Substitutions in a minibinder against UPF0312 protein SAMN05216272_107226

The target is UPF0312 protein SAMN05216272_107226 from Pseudomonadota.

Target sequence: MLKKTLAAVALGCALFGAGQAMAADYQIDKEGQHAFIEFRIKHLGYSWLYGRFDDFDGAFTFDEKNPAADKVKVTIKTDSVNTNHAERDKHLRSAEFLNVAKNPTATFESTAVKADGKQAEIIGNLSLNGVTRPVTIKAELVGQGDDPWGGYRAGFVGSTTLKLKDFNIQTDLGPASQDVELTLSVEGVRQ

Starting minibinder: QRREPTEEEDRKEFFRLYNRMREVAEDGEEAYEIAWDYFFGSYRELRRLLRRMEETADEVAAESDPEYARLYRRIIPVLRRVLRRKQ

Computed backbone of the complex, before any changes:
Amino acid sequence: MLKKTLAAVALGCALFGAGQAMAADYQIDKEGQHAFIEFRIKHLGYSWLYGRFDDFDGAFTFDEKNPAADKVKVTIKTDSVNTNHAERDKHLRSAEFLNVAKNPTATFESTAVKADGKQAEIIGNLSLNGVTRPVTIKAELVGQGDDPWGGYRAGFVGSTTLKLKDFNIQTDLGPASQDVELTLSVEGVRQ
Amino acid sequence: QRREPTEEEDRKEFFRLYNRMREVAEDGEEAYEIAWDYFFGSYRELRRLLRRMEETADEVAAESDPEYARLYRRIIPVLRRVLRRKQ
């Protein structure tokens, strides 16, 4: 009785941010597999090579009444790169590309959100390959609402284009292959 | 006797030779194709590339910039070792 009561009070007392009237917090639903990060790069201008990162986590705040206060943070395990080709994935993990031995994570942390209806520009800092650069993600609210389990969900799709050399990835695969296009699809569970 | 290079040593040597081939090439398209097959190709794609390079090395030496031709020949044994490791 007393230990359970103290644990409940301690959890309640650990809410340092609770008095700030914050926007609602969401956790990206990694466990339900409603979270995807995909990328593509052109092969010599003829076709697209597609890949994904299988292991990432993140959280965001979302408040339609005050979208400028929204925040996004995503952490990617760089060794989770997957192009459905084991030897290619090994090369992508090497020092010439992702350099996962020295940089086991890539992180994105927002600095500003500019909303316009269901669309937003999420400006933030991407740390990739040990290099931090400003990146803008163009995002769209796909939908939101009560889920069948008594919770609330909000889903977003986002996209951005990265230049490999901006992150000190010096491998040059030709003029058609300087950019990597990223697409994200995430569903957050309101906490 | 010199030991065979490790996989990491071959990767670094490939990258060094490839970058130099890119710098000296009049048309970089062949060098870019070699890099794509090395980094992103299947076993069969890399095997096909290596066979083609071995068959054309004399023609490359006769028709290309001498430094490009030298690099072309030097990268072949690197690719051969890489291919052996994939077997």

All structures and outcomes here are computed predictions, and no binding has been measured.

1. The first mutant changes the binder's phenylalanine 39 to tyrosine, in helix 2. The starting design has no reliable placement on the target, so the old contacts are unknown. Predicted binding is stronger, and this becomes the baseline. Tyr39 rests against the target's His91, Phe97 and Thr171. The added hydroxyl probably suits this partly polar patch, while the ring supplies aromatic packing.

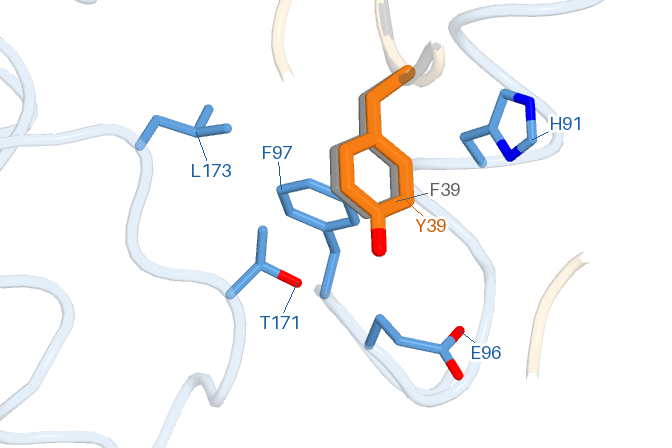
Phenylalanine 39 to tyrosine, with the old side chain gray, the new one orange, and target residues including His91, Phe97 and Thr171 blue. Here and below, any dashes link polar atoms that lie close in one sampled model; the description keeps to bonds found in a majority of the models.

2. This mutant combines tyrosine 18 to tryptophan, in helix 1, with tyrosine 39 to methionine. Tyr18 hydrogen bonds to the backbone of target Asp172, and Tyr39 occupies the patch just described. The pair underperforms badly in silico, leaving no convincing docked arrangement. Losing the hydroxyl at 18 or the ring at 39 could each be responsible.

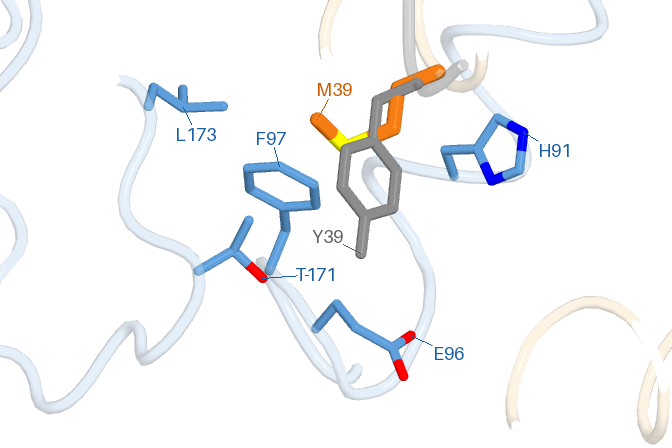
Tyrosine 39 to methionine, near target His91, Phe97 and Thr171.

3. Glutamate 29 to histidine comes with tyrosine 39 to isoleucine, both in helix 2. Glu29 has no consistent target partner, whereas Tyr39 meets target His91, Phe97 and Thr171. Predicted binding is much weaker, and the binder's placement becomes uncertain. Suspicion falls on position 39, since a short, branched side chain is unlikely to cover the same surface as a ring.

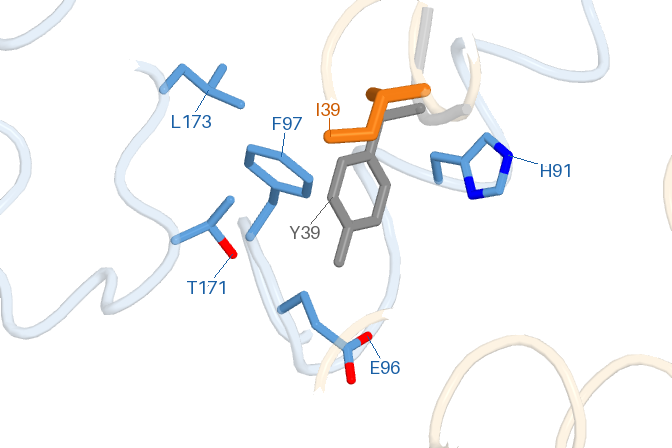
Tyrosine 39 to isoleucine, near target His91, Phe97 and Thr171.

4. Arginine 11 to tryptophan, in helix 1, is paired with glutamate 33 to methionine, in helix 2. Arg11 lies against target Ser94 and Glu96, forming a salt bridge with the latter, and Glu33 touches target Leu44. The combination is predicted to destabilize the complex severely. No dependable contacts can be read from it. A bulky indole may fit poorly at this polar site, though the methionine could also contribute.

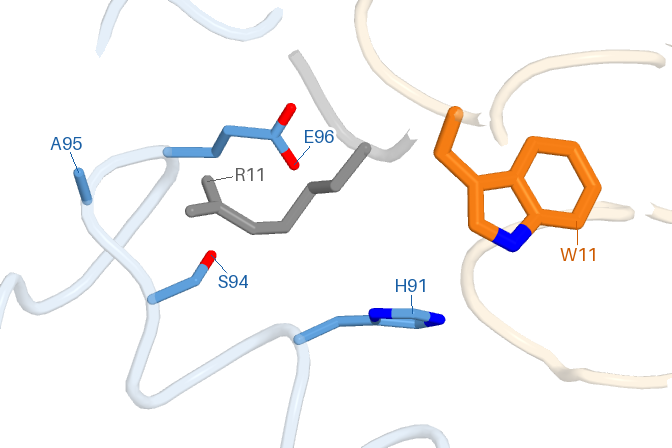
Arginine 11 to tryptophan, beside target Ser94 and Glu96.

5. Arginine 11 to aspartate reverses the charge facing target Glu96, while lysine 86 to arginine, in helix 4, replaces a residue that only grazes target Glu87. The mutant outperforms the baseline in silico, and both substitutions carry forward. Asp11 forms a salt bridge with target Lys90, and Arg86 lies against Glu87 and forms another. Binder Glu7 gains contact with Lys90, while binder Tyr38 loses its packing against target His91. Either new charge pair might explain the gain.

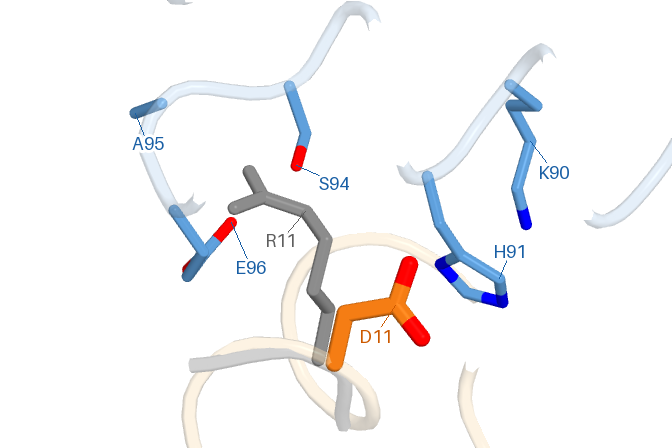
Arginine 11 to aspartate, with target Lys90, Ser94 and Glu96.

6. Tyrosine 43 to proline alters a helix 3 residue with no persistent target contact. Predicted binding is far weaker, with no well-defined complex. Proline restricts the backbone and lacks an amide hydrogen, so it may distort the helix or the preceding loop, which does meet the target.

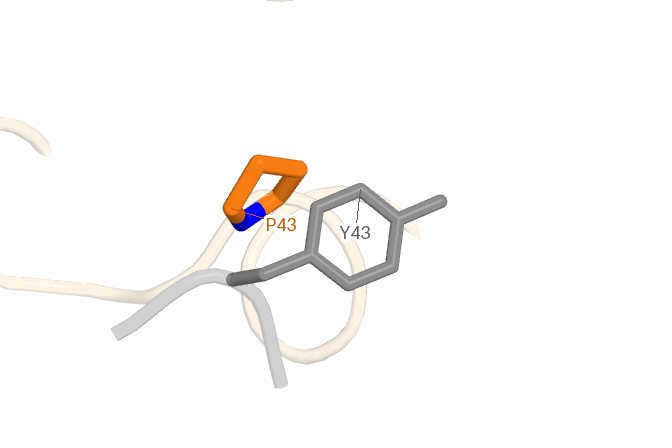
Tyrosine 43 to proline, overlaid on the baseline pose, with no target residue near enough to draw.

7. Phenylalanine 15 to threonine, in helix 1, accompanies serine 42 to glutamine, in the loop after helix 2. Phe15 sits against target Glu96, Gln170 and Thr171, while Ser42 just brushes target His85. This mutant underperforms by a wide margin in silico and cannot be placed reliably. Loss of the broad phenyl surface is a plausible cause, although the loop substitution is not tested alone.

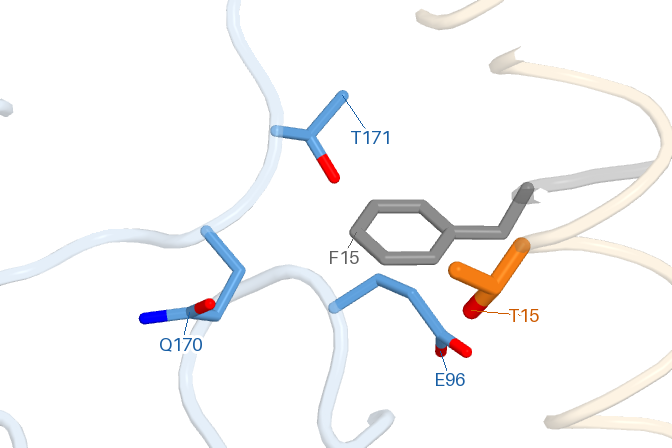
Phenylalanine 15 to threonine, overlaid on the baseline pose beside target Glu96, Gln170 and Thr171.

8. Tyrosine 18 to leucine and arginine 22 to serine change two helix 1 partners of target Asp172. Tyr18 hydrogen bonds to its backbone, and Arg22 lies against it in a salt bridge. Together they are predicted to destabilize the complex greatly, and the binding mode is unresolved. Leucine's side chain cannot hydrogen bond and serine is short and neutral, so both holds on this target loop probably disappear.

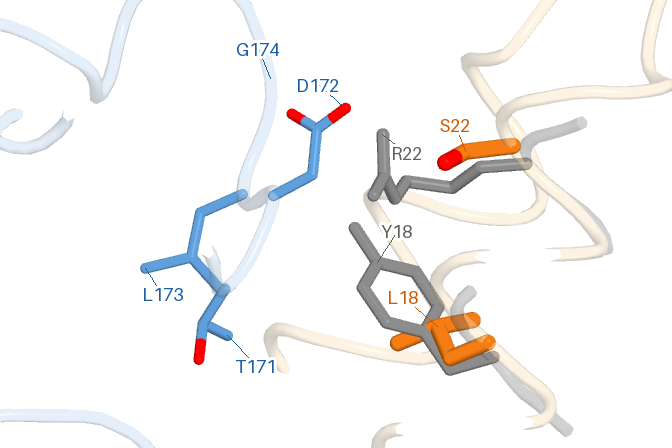
Tyrosine 18 to leucine and arginine 22 to serine, along target Thr171 through Gly174.

9. Aspartate 11 to glycine removes the side chain paired with target Lys90. Predicted binding is essentially unchanged, and the baseline keeps Asp11. Gly11 makes only glancing contact with target Glu96. Binder Tyr38 regains its packing against target His91, and binder Glu7 loses its packing against Lys90. The Asp11 salt bridge appears dispensable, or these shifts offset its loss.

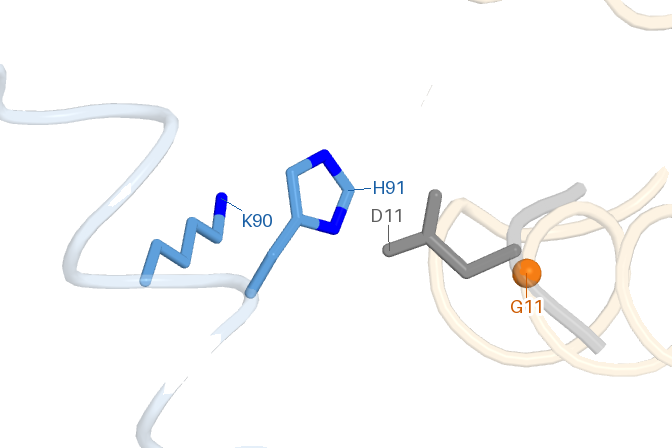
Aspartate 11 to glycine, near target Lys90 and His91.

10. Arginine 22 to leucine removes the positive charge paired with target Asp172. The mutant performs about the same in silico, so Arg22 stays. Leu22 still rests against Asp172, suggesting that packing is enough here. That points toward Tyr18 as the larger loss in mutant 8, although serine at 22 may not pack as leucine does.

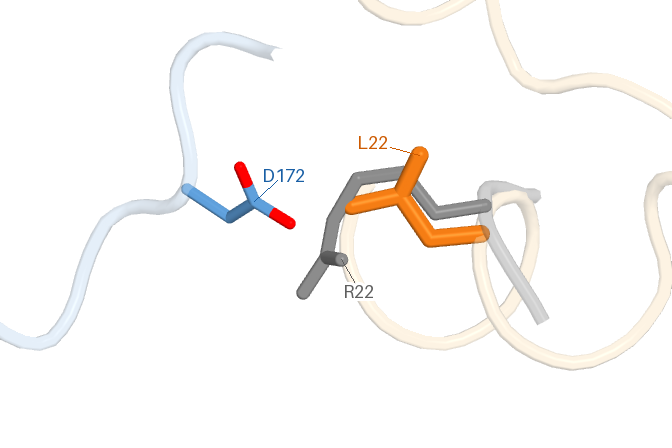
Arginine 22 to leucine, beside target Asp172.

11. Phenylalanine 15 to tyrosine is combined with tyrosine 32 to phenylalanine, in helix 2. Phe15 contacts target Glu96, Gln170 and Thr171, and Tyr32 lies along target Leu173, Gly174 and Pro175. Predicted binding is weaker. Phe32 keeps the same partners, but Tyr15 loses Gln170. The extra hydroxyl may shift the ring at 15, though a cost from removing the one at 32 cannot be excluded.

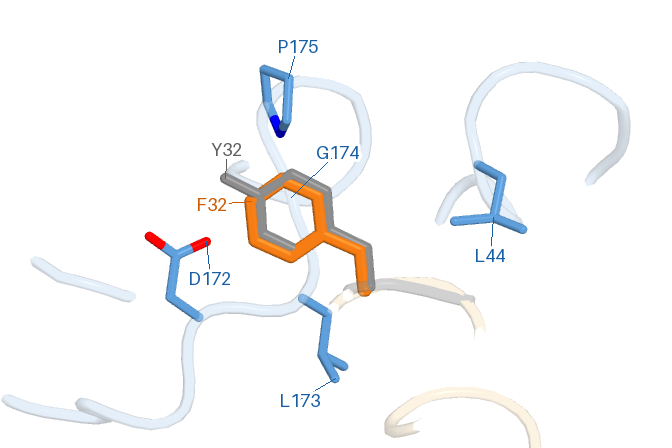
Tyrosine 32 to phenylalanine, with target Leu173, Gly174 and Pro175.

12. Glycine 41 to serine adds a side chain to a loop residue whose backbone hydrogen bonds to target His85. The substitution is predicted to destabilize the complex sharply, and no trustworthy interface remains. Glycine allows backbone angles that other residues disfavor, and this turn may need them.

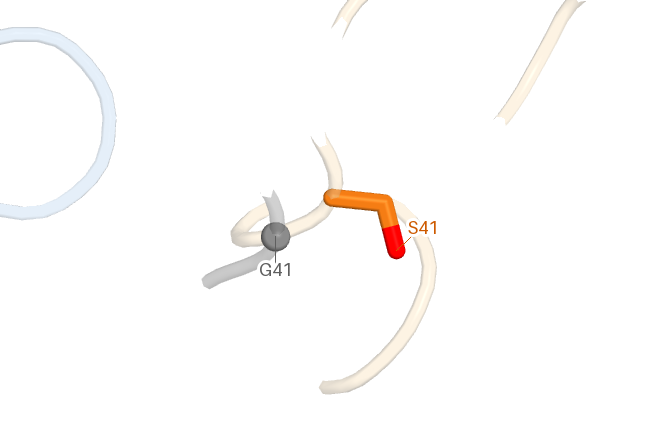
Glycine 41 to serine, overlaid on the baseline pose, with no target residue close enough to show.

13. Tryptophan 36 to isoleucine and phenylalanine 40 to glutamine both fall in helix 2. Trp36 contacts target Lys42, His43, Leu44, Leu49 and Leu173, and hydrogen bonds to the Leu173 backbone. Phe40 meets target Arg88, Leu92, Phe97 and Leu173, with its own backbone hydrogen bonded to Arg88. In silico the mutant underperforms heavily and has no settled position. Smaller or polar replacements probably leave this largely hydrophobic surface unfilled, but their separate costs are unknown.

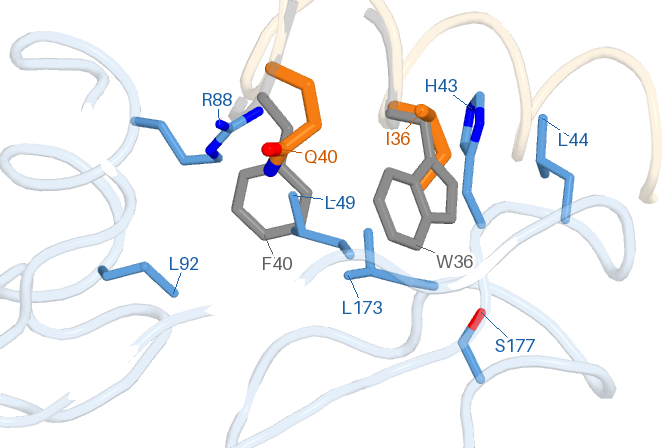
Tryptophan 36 to isoleucine and phenylalanine 40 to glutamine, overlaid on the baseline pose near target Leu44, Leu49, Leu92 and Leu173.

14. Aspartate 11 to tyrosine and tyrosine 18 to glutamine replace the partners of target Lys90 and the Asp172 backbone, respectively. Predicted binding is much weaker, and the docking is unreliable. Glutamine may be too short to reproduce the Tyr18 hydrogen bond. Alternatively, position 11 may tolerate a large ring poorly, which would also fit mutant 4.

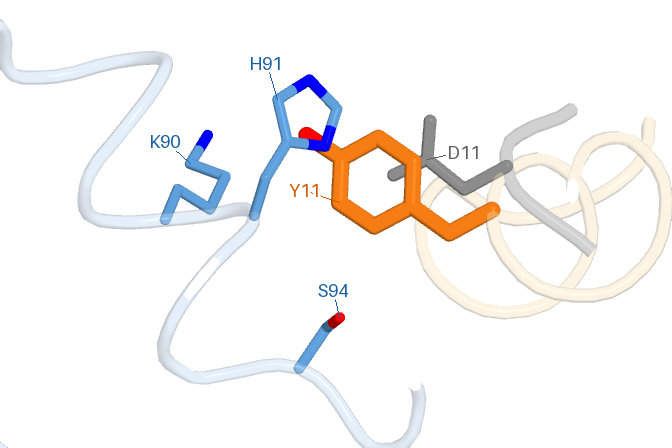
Aspartate 11 to tyrosine, near target Lys90, His91 and Ser94.

15. Aspartate 11 to arginine restores the starting residue, alongside lysine 12 to leucine in helix 1. Asp11 pairs with target Lys90, and Lys12 hardly reaches target Glu96. The pair is predicted to stabilize the complex and becomes the baseline. Arg11 again touches target Ser94 and forms a salt bridge with Glu96, which Leu12 only skims. The binder's Tyr39 gains a backbone hydrogen bond to target His91, while its Glu7 loses packing against Lys90. The new polar contacts may help, as may leucine's preference for helices, but neither substitution is isolated.

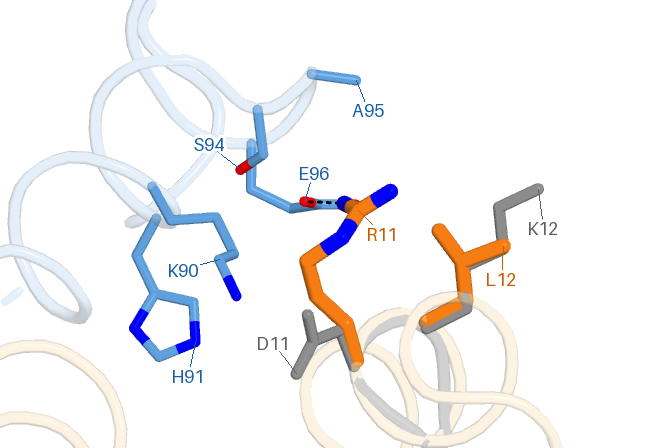
Aspartate 11 to arginine and lysine 12 to leucine, with target Lys90, Ser94 and Glu96.

16. Arginine 11 to threonine comes with phenylalanine 15 to histidine. Arg11 engages target Ser94 and Glu96, and Phe15 covers target Glu96, Gln170 and Thr171. The mutant underperforms the baseline in silico. His15 keeps those neighbors, but Thr11 only grazes target His91 and Glu96. Binder Tyr39 loses its backbone hydrogen bond, while binder Glu7 regains packing against target Lys90. The lost polar contacts or the more polar ring at 15 could account for the decline.

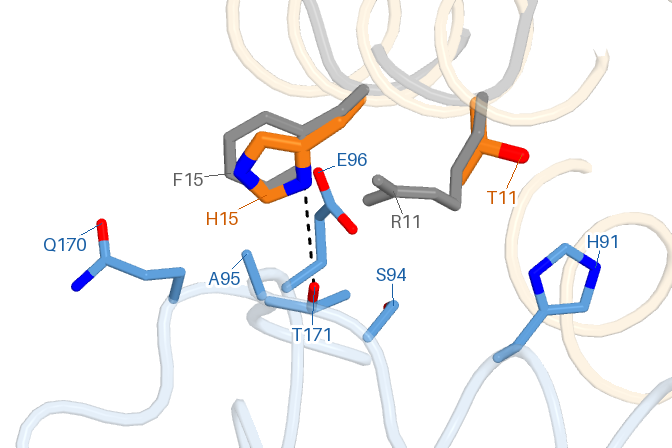
Arginine 11 to threonine and phenylalanine 15 to histidine, with target Ser94, Glu96, Gln170 and Thr171.

The best design overall is mutant 15, whose predicted binding is far stronger than that of the start. It carries lysine 12 to leucine, phenylalanine 39 to tyrosine and lysine 86 to arginine.

Final sequence: QRREPTEEEDRLEFFRLYNRMREVAEDGEEAYEIAWDYYFGSYRELRRLLRRMEETADEVAAESDPEYARLYRRIIPVLRRVLRRRQ

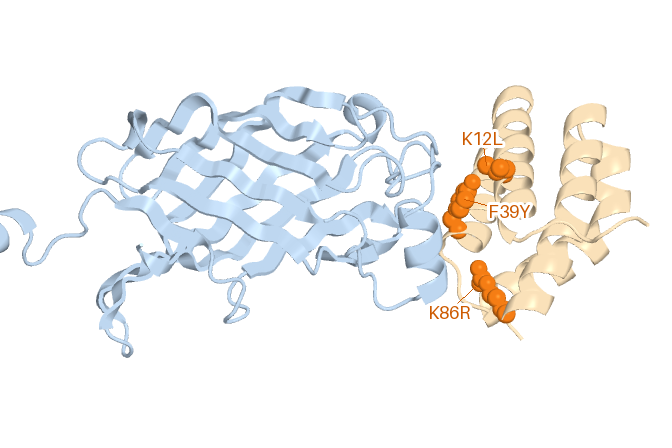
The final complex, with the target pale blue, the binder pale orange, and side chains that differ from the start as orange spheres.

For this target, the predictions favor an aromatic face on binder helix 2. Trp36 and Phe40 cover the hydrophobic surface around target Leu173, Tyr32 follows the adjoining loop, and Tyr39 meets target His91, Phe97 and Thr171. Tyrosine over phenylalanine at 39 is the only gain traced to a single substitution. On helix 1, they favor phenylalanine at 15 and a tyrosine at 18 that reaches the backbone of target Asp172, though that evidence comes from paired substitutions.

Around this core, the preferred design pairs binder Glu7, Arg11, Arg22 and Arg86 with target Lys90, Glu96, Asp172 and Glu87, respectively. Some edge charges look negotiable, since leucine can replace Arg22 and glycine can replace Asp11 with little predicted effect. The predictions argue for keeping glycine at 41 and avoiding proline at 43. Less conclusively, they also disfavor bulky rings at 11 and nonaromatic replacements at 15, 18, 36, 39 and 40.